# Mutating a minibinder against a WG repeat-containing protein

The target was a WG repeat-containing protein from Bacteroidales.

Target sequence: MLFAVEKNGLYGYTNIKGDTVIACIYPLVYTDTISQIGFVADNEGKIRCIDHCGKFLFYVYPYDNGPDYPSDGLFRIMDENGLIGYADTLGHVVITPRFKFGFPSKDGVAKVTNEGVLRIDSTSFDPHECWVSERWYTIRTKP

Starting binder sequence: SRRMRRFIEELFKRFGNWQAVYKVLKELLASPEGGITEEEFLELLRLAREEAMKRWKRRRRRQ

Structure prediction before any mutation:
């Protein structure tokens, strides 16, 4: 089990003995205590999932200002190009990043698309981003 | 400080997310003529982390 620590405004992790296991290089950490995986922001502000050795696993889809919340035991992940996939809460990739847009898994399925655009919905007081595609389809996220 | 906290809240309101706010703070620290001191940067960064965590943990939407 690893515990978040701060040094000179950056965060890393120590074991219970106080030994540094993950160097203090992250401007923000979302995980206070790592057992198997943790979520951190890198120097570009992207959210990384790391294991208990500090090994980079994948990027995590940002939900507002932090990592995607699990839905159906899965959370959305991304590759370097922003393509969306799904991982479980132990850090196992269930669906490799491959979709341009994808919704959270629910009831063993997820709505996804390989095409489309991001648009700002300015018809309400609270402008927000929305995904527009003419070709949504459903994938199975659980056996 | 209260003034710094309000500044951070306004940055999130204007730019929307941690990644954008963090980039602005880095640019302010790097600015030779209109920036912030390292001490101010660390305090603003602390307040930005608090605001980002608060917004991430908001209760309006649960998955």
């Amino acid at each position: 089990m690893l515990f978040a620590v701060e040094k000179n405004g950056l965060y890393g992790y120590t074991n219970i003995k106080g030994d540094t296991v993950i160097a203090c290089i992250y401007p923000l950490v979302y995980t206070d205590t790592i057992s198997q995986i943790g979520f951190v922001a890198d120097n570009e502000g992207k959210i990384r999932c790391i294991d208990h050795c500090g090994k980079f696993l994948f990027y995590v889809y940002p939900y507002d200002n932090g990592p995607d919340y699990p839905s159906d035991g899965l959370f959305r992940i991304m590759d370097e190009n922003g393509l969306i996939g799904y991982a479980d809460t132990l850090g196992h990739v269930v669906i490799t990043p491959r979709f341009k847009f994808g919704f959270p898994s629910k009831d063993g399925v997820a709505k996804v698309t390989n095409e489309g655009v991001l648009r700002i919905d300015s018809t309400s007081f609270d402008p927000h981003e929305c995904w527009v595609s003419e070709r949504w389809y459903t994938i199975r996220t659980k056996p | 400080s209260r003034r710094m906290r309000r500044f951070i809240e306004e940055l999130f309101k204007r730019f929307g997310n941690w990644q954008a706010v963090y980039k602005v703070l880095k640019e302010l620290l790097a600015s030779p003529e209109g920036g912030i001191t390292e001490e101010e940067f660390l305090e603003l960064l602390r307040l930005a982390r608090e605001e980002a965590m608060k917004r991430w943990k908001r209760r309006r939407r649960r998955q």

Every structure and binding effect described here was predicted by computation, and none was measured.

## 1. K23->R

Following K23->R, predicted binding to the target was essentially unaltered. Neither lysine nor arginine made a steady target contact from this position in the binder's second helix. The starting design remained the parent sequence, the best design so far and the basis for the next mutation.

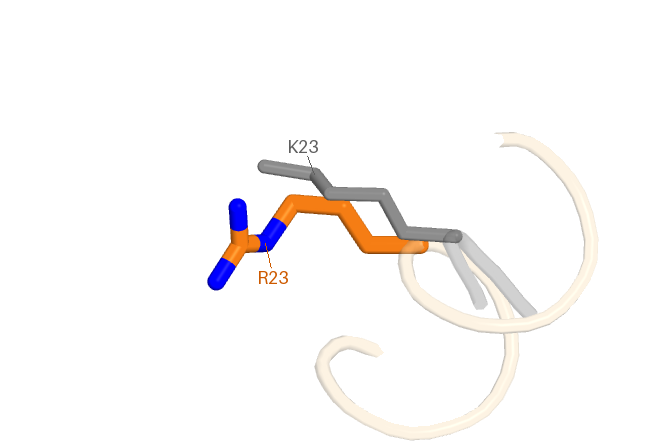
K23->R, with the old side chain in gray and the new in orange; target residues, blue in the close-ups, are too distant to appear here. Each close-up shows one of several predicted models, with close polar atoms joined by dashes; the text counts only contacts that most of the models share.

## 2. L42->R

Incorporating L42->R was not expected to alter affinity appreciably. The leucine, in the binder's third helix, only grazed target loop residues N8 and G9. Arginine did the same, adding a charge without finding a partner, and was not retained.

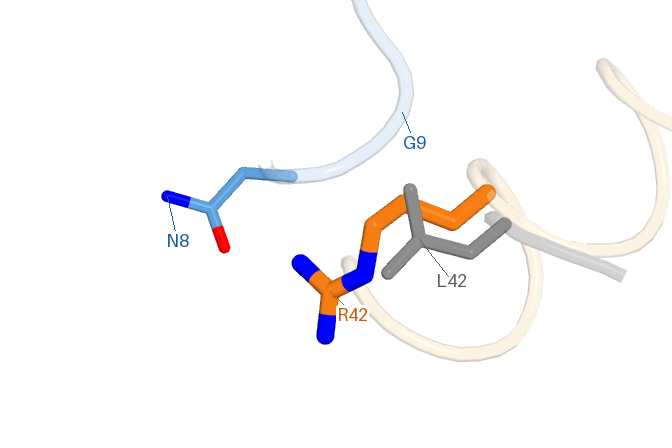
L42->R beside target N8 and G9.

## 3. L42->M

The L42->M variant was predicted to bind about as strongly as the parent sequence. Flexible methionine settled against target G9, which leucine had only brushed, but the closer fit brought no evident benefit. Leucine stayed.

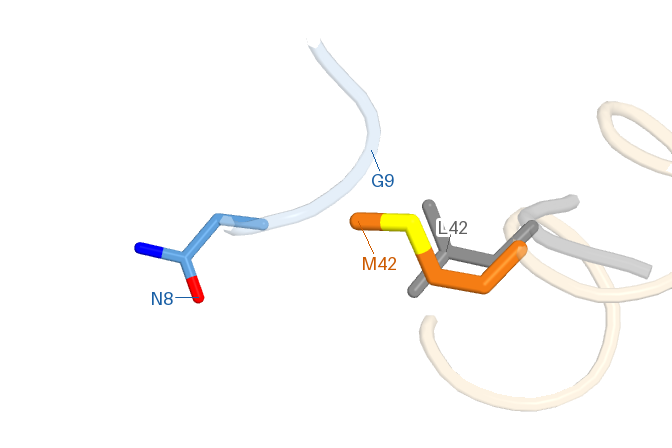
L42->M with target N8 and G9.

## 4. K26->F

In the K26->F variant, the binder's modelled hold on the target was weaker. From the second helix, lysine had formed a hydrogen bond to the backbone of target N43. A phenylalanine side chain cannot donate that bond, which may explain the decline, although the variant could not be placed reliably on the target. Lysine was kept.

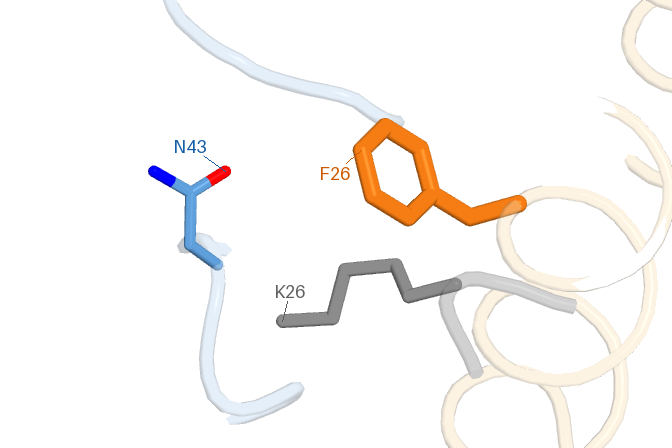
K26->F near target N43.

## 5. W56->L

Predicted binding after W56->L remained comparable. The tryptophan, in the third helix, had lain against target Y30, N65, G66, P67 and Y69, with hydrogen bonds to P67 and Y69. Leucine made only glancing contact there, and binder F12, M53 and R55 also lost packing.

New hydrogen bonds may have compensated, linking the binder's G16 backbone to target N65 and binder R59 to the backbone of target Y63 and G66. The parent sequence kept its tryptophan.

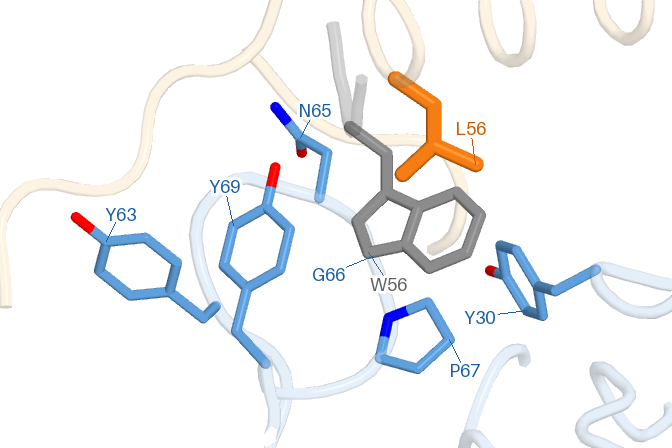
W56->L among target Y30, N65, G66, P67 and Y69.

## 6. N17->D

Between the parent sequence and the N17->D variant, the better predicted binder was the variant. In the loop before the binder's second helix, asparagine had lightly touched target D64 and N65, while aspartate brushed only N65.

These contacts did not explain the gain. Aspartate often stabilizes the start of a helix by accepting hydrogen bonds from exposed backbone amides, so it may have steadied the helix bearing binder W18 and Q19. This variant became the parent sequence.

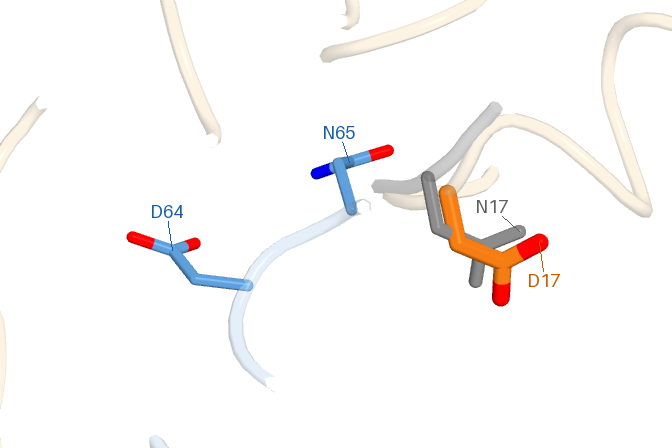
N17->D beside target D64 and N65.

## 7. A52->H

Following A52->H, computed binding to the target was enhanced. The small alanine in the third helix had scarcely reached target L28 and N65. Histidine packed against target Y30 and N65 and formed hydrogen bonds to Y30 and the N65 backbone. Its polar ring probably suited a site offering both an aromatic surface and hydrogen-bond partners.

Elsewhere, binder Q63 gained packing on target Y69, while binder W18 lost contacts with target G45 and N65, and binder R55 with N65. The mutation was carried forward alongside D17.

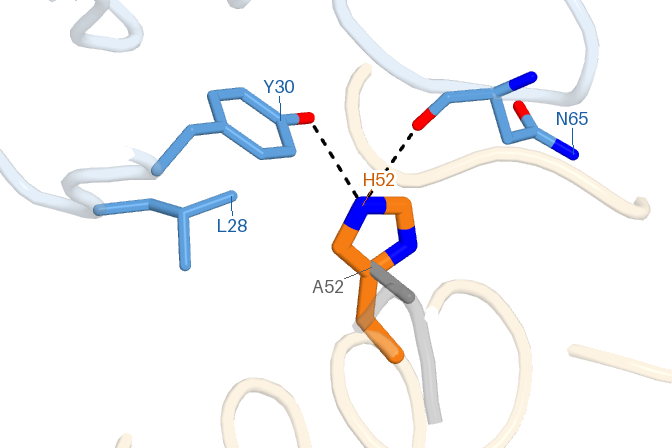
A52->H with target L28, Y30 and N65.

## 8. K23->R

Incorporating K23->R into the updated parent sequence was expected to reduce affinity. Once again, neither side chain touched the target steadily, so the contacts gave no reason why a previously neutral mutation now carried a cost. Lysine stayed.

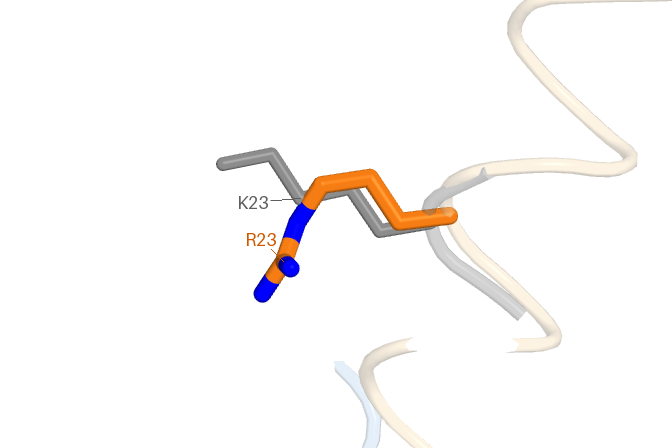
K23->R, with no target residue near enough to be drawn.

## 9. L42->Q

The L42->Q variant appeared in the prediction to bind far less strongly than the parent sequence. Like leucine, glutamine only skimmed target N8 and G9, and binder R59 even gained a salt bridge to target D64. The contacts left the drop unexplained. Polarity alone was an unlikely cause, since arginine had been tolerated here, albeit in an earlier parent sequence. The mutation was discarded.

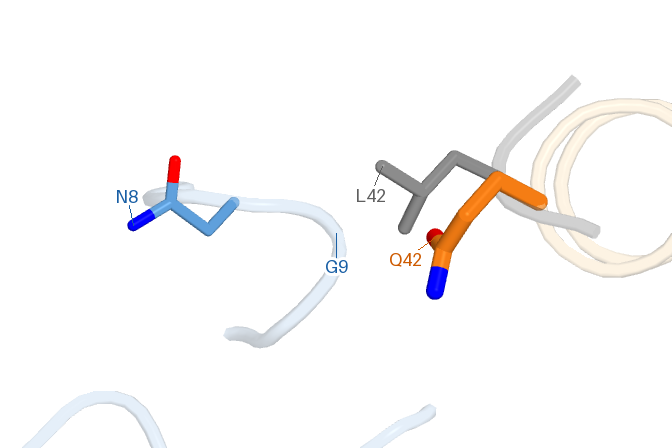
L42->Q beside target N8 and G9.

## 10. R49->V

In the R49->V variant, the binder's computed hold was much weaker. Reaching from the third helix, arginine had donated hydrogen bonds to the backbone of target G9 and P27 and packed against Y11 and L28. Valine kept the packing but had no polar group for those bonds, which probably contributed to the loss. Binder H52 gained contact with target L28, and binder W18 lost contact with P27. Arginine was retained.

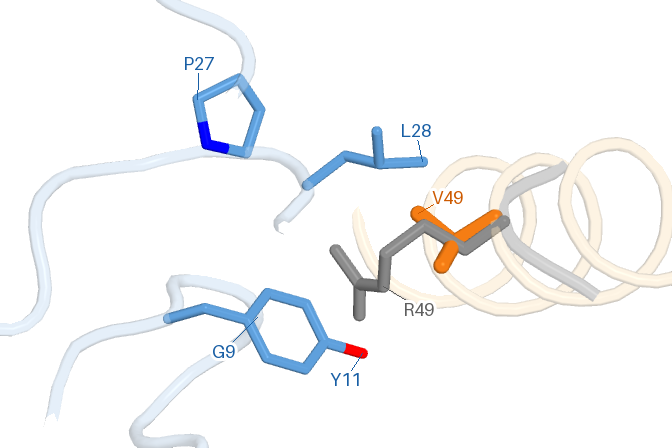
R49->V among target G9, Y11, P27 and L28.

## 11. R59->H

Modelled binding after R59->H remained comparable. Both side chains rested on target D64 from late in the third helix, suggesting that this contact did not depend on arginine's full positive charge. The parent sequence was unchanged.

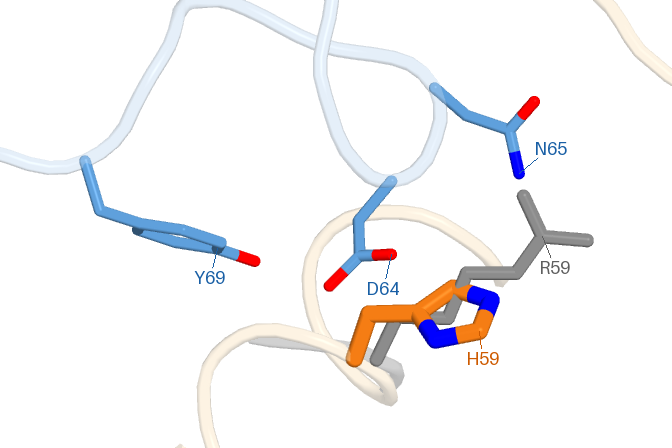
R59->H near target D64, N65 and Y69.

## 12. R49->K

Of the parent sequence and the R49->K variant, the better predicted binder was by far the parent sequence. Lysine preserved both the hydrogen bonds to the backbone of target G9 and P27 and the packing on Y11 and L28. However, binder Y22 lost its hydrogen bond to target N43.

That change may have mattered, though it did not clearly account for so large a decline. Keeping the charge and local contacts was apparently not enough, and arginine stayed.

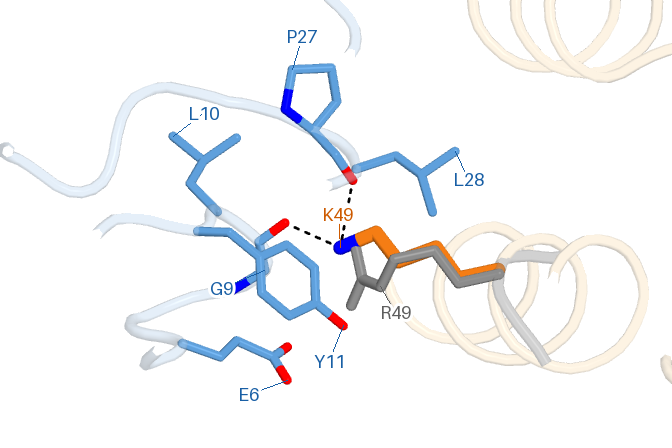
R49->K with target G9, Y11, P27 and L28.

## 13. D17->E

Following D17->E, predicted binding was reduced. Both acidic residues only brushed target N65 from the binder's loop. Glutamate is longer and generally caps a helix less well, so the result fitted the idea that aspartate helped through local geometry rather than charge alone. D17 was kept.

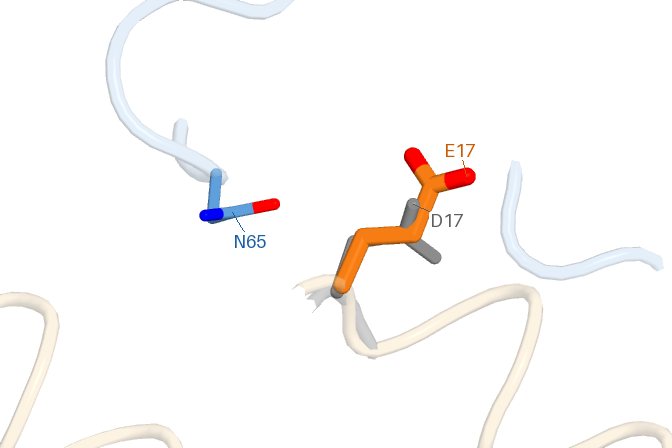
D17->E beside target N65.

## 14. Q19->L

Incorporating Q19->L was expected to reduce affinity sharply. Near the start of the second helix, glutamine had formed a hydrogen bond to the backbone of target E44 and packed on G45. Leucine lay against both but could not make the bond.

Binder Y22 also lost its packing on target N43, K26 its hydrogen bond to N43, and M53 its contact with L28. New packing by binder L45 on target G9 and binder Q63 on target Y63 did not make up the difference. Glutamine, which probably helped anchor the helix, was retained.

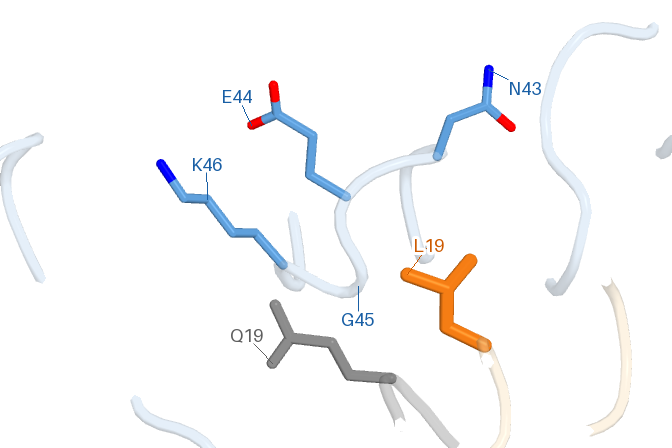
Q19->L against target N43, E44, G45 and K46.

## 15. Q19->M

The Q19->M variant was predicted to bind much less strongly than the parent sequence. Its placement was too uncertain for new contacts to be assigned. Methionine resembles glutamine in length but, like leucine, lacks the amide that bonded to target E44, again suggesting a need for a polar tip. The parent sequence stood.

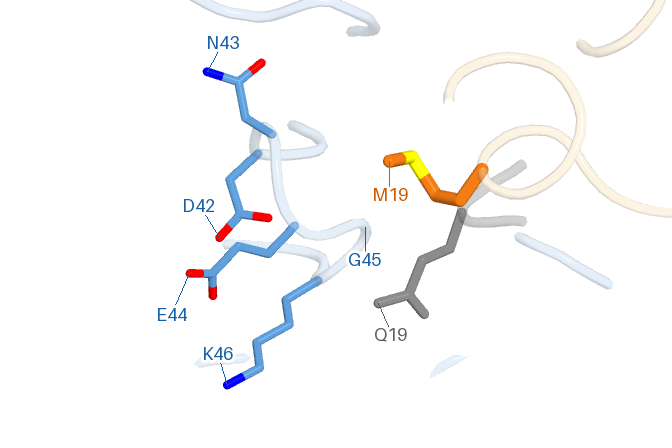
Q19->M near target D42, N43, E44, G45 and K46.

## 16. R49->Q

In the R49->Q variant, the binder's modelled hold was stronger. Glutamine kept the hydrogen bonds to the backbone of target G9 and P27 and the packing on L28, while giving up Y11. Binder L45 gained packing on target G9 and binder H52 on L28, whereas binder M53 lost contact with Y30.

A shorter, neutral amide may have satisfied the target backbone while letting its neighbors settle closer. Valine could not supply those bonds, and lysine supplied them from a longer, charged side chain. The mutation was carried forward.

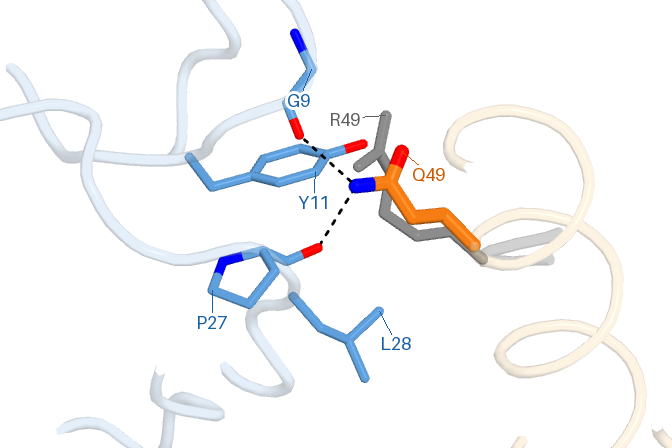
R49->Q among target G9, Y11, P27 and L28.

## What the predictions favored

The best design was N17->D + A52->H + R49->Q. It had a confidently modelled interface and was predicted to bind far better than the starting design.

Final binder sequence: SRRMRRFIEELFKRFGDWQAVYKVLKELLASPEGGITEEEFLELLRLAQEEHMKRWKRRRRRQ

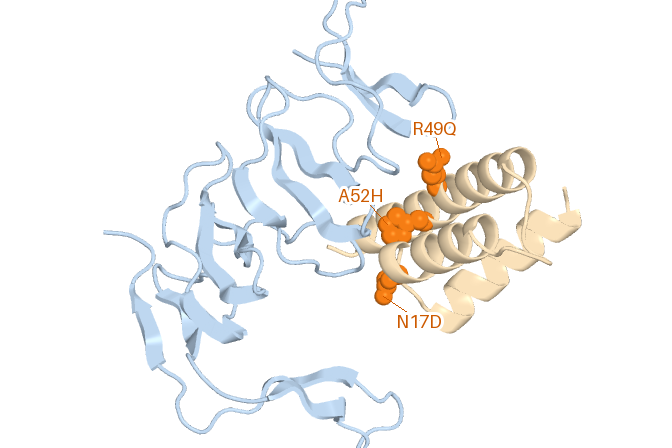
The final complex, with the target in pale blue, the binder in pale orange and side chains that differ from the start as orange spheres.

The predictions favored polar side chains that met the exposed backbone of the target's loops. Binder Q19 bonded to target E44, K26 to N43, and Q49 to G9 and P27, while binder Y22 added a hydrogen bond to N43. Histidine at binder position 52 combined packing and hydrogen bonding at target Y30 and N65. Aspartate was preferred at position 17, possibly as a helix cap.

Around these residues, binder W18, Y22 and M53 covered the hydrophobic patch at target P27 and L28, although none was varied. Binder W56 lay over target Y30, G66 and P67, but leucine was tolerated there in the starting design, as histidine later was at position 59.

The predictions argued against hydrophobic replacements at binder positions 19, 26 and 49, and against glutamine at 42. They also disfavored the seemingly conservative R49->K, D17->E and, in the later parent sequence, K23->R.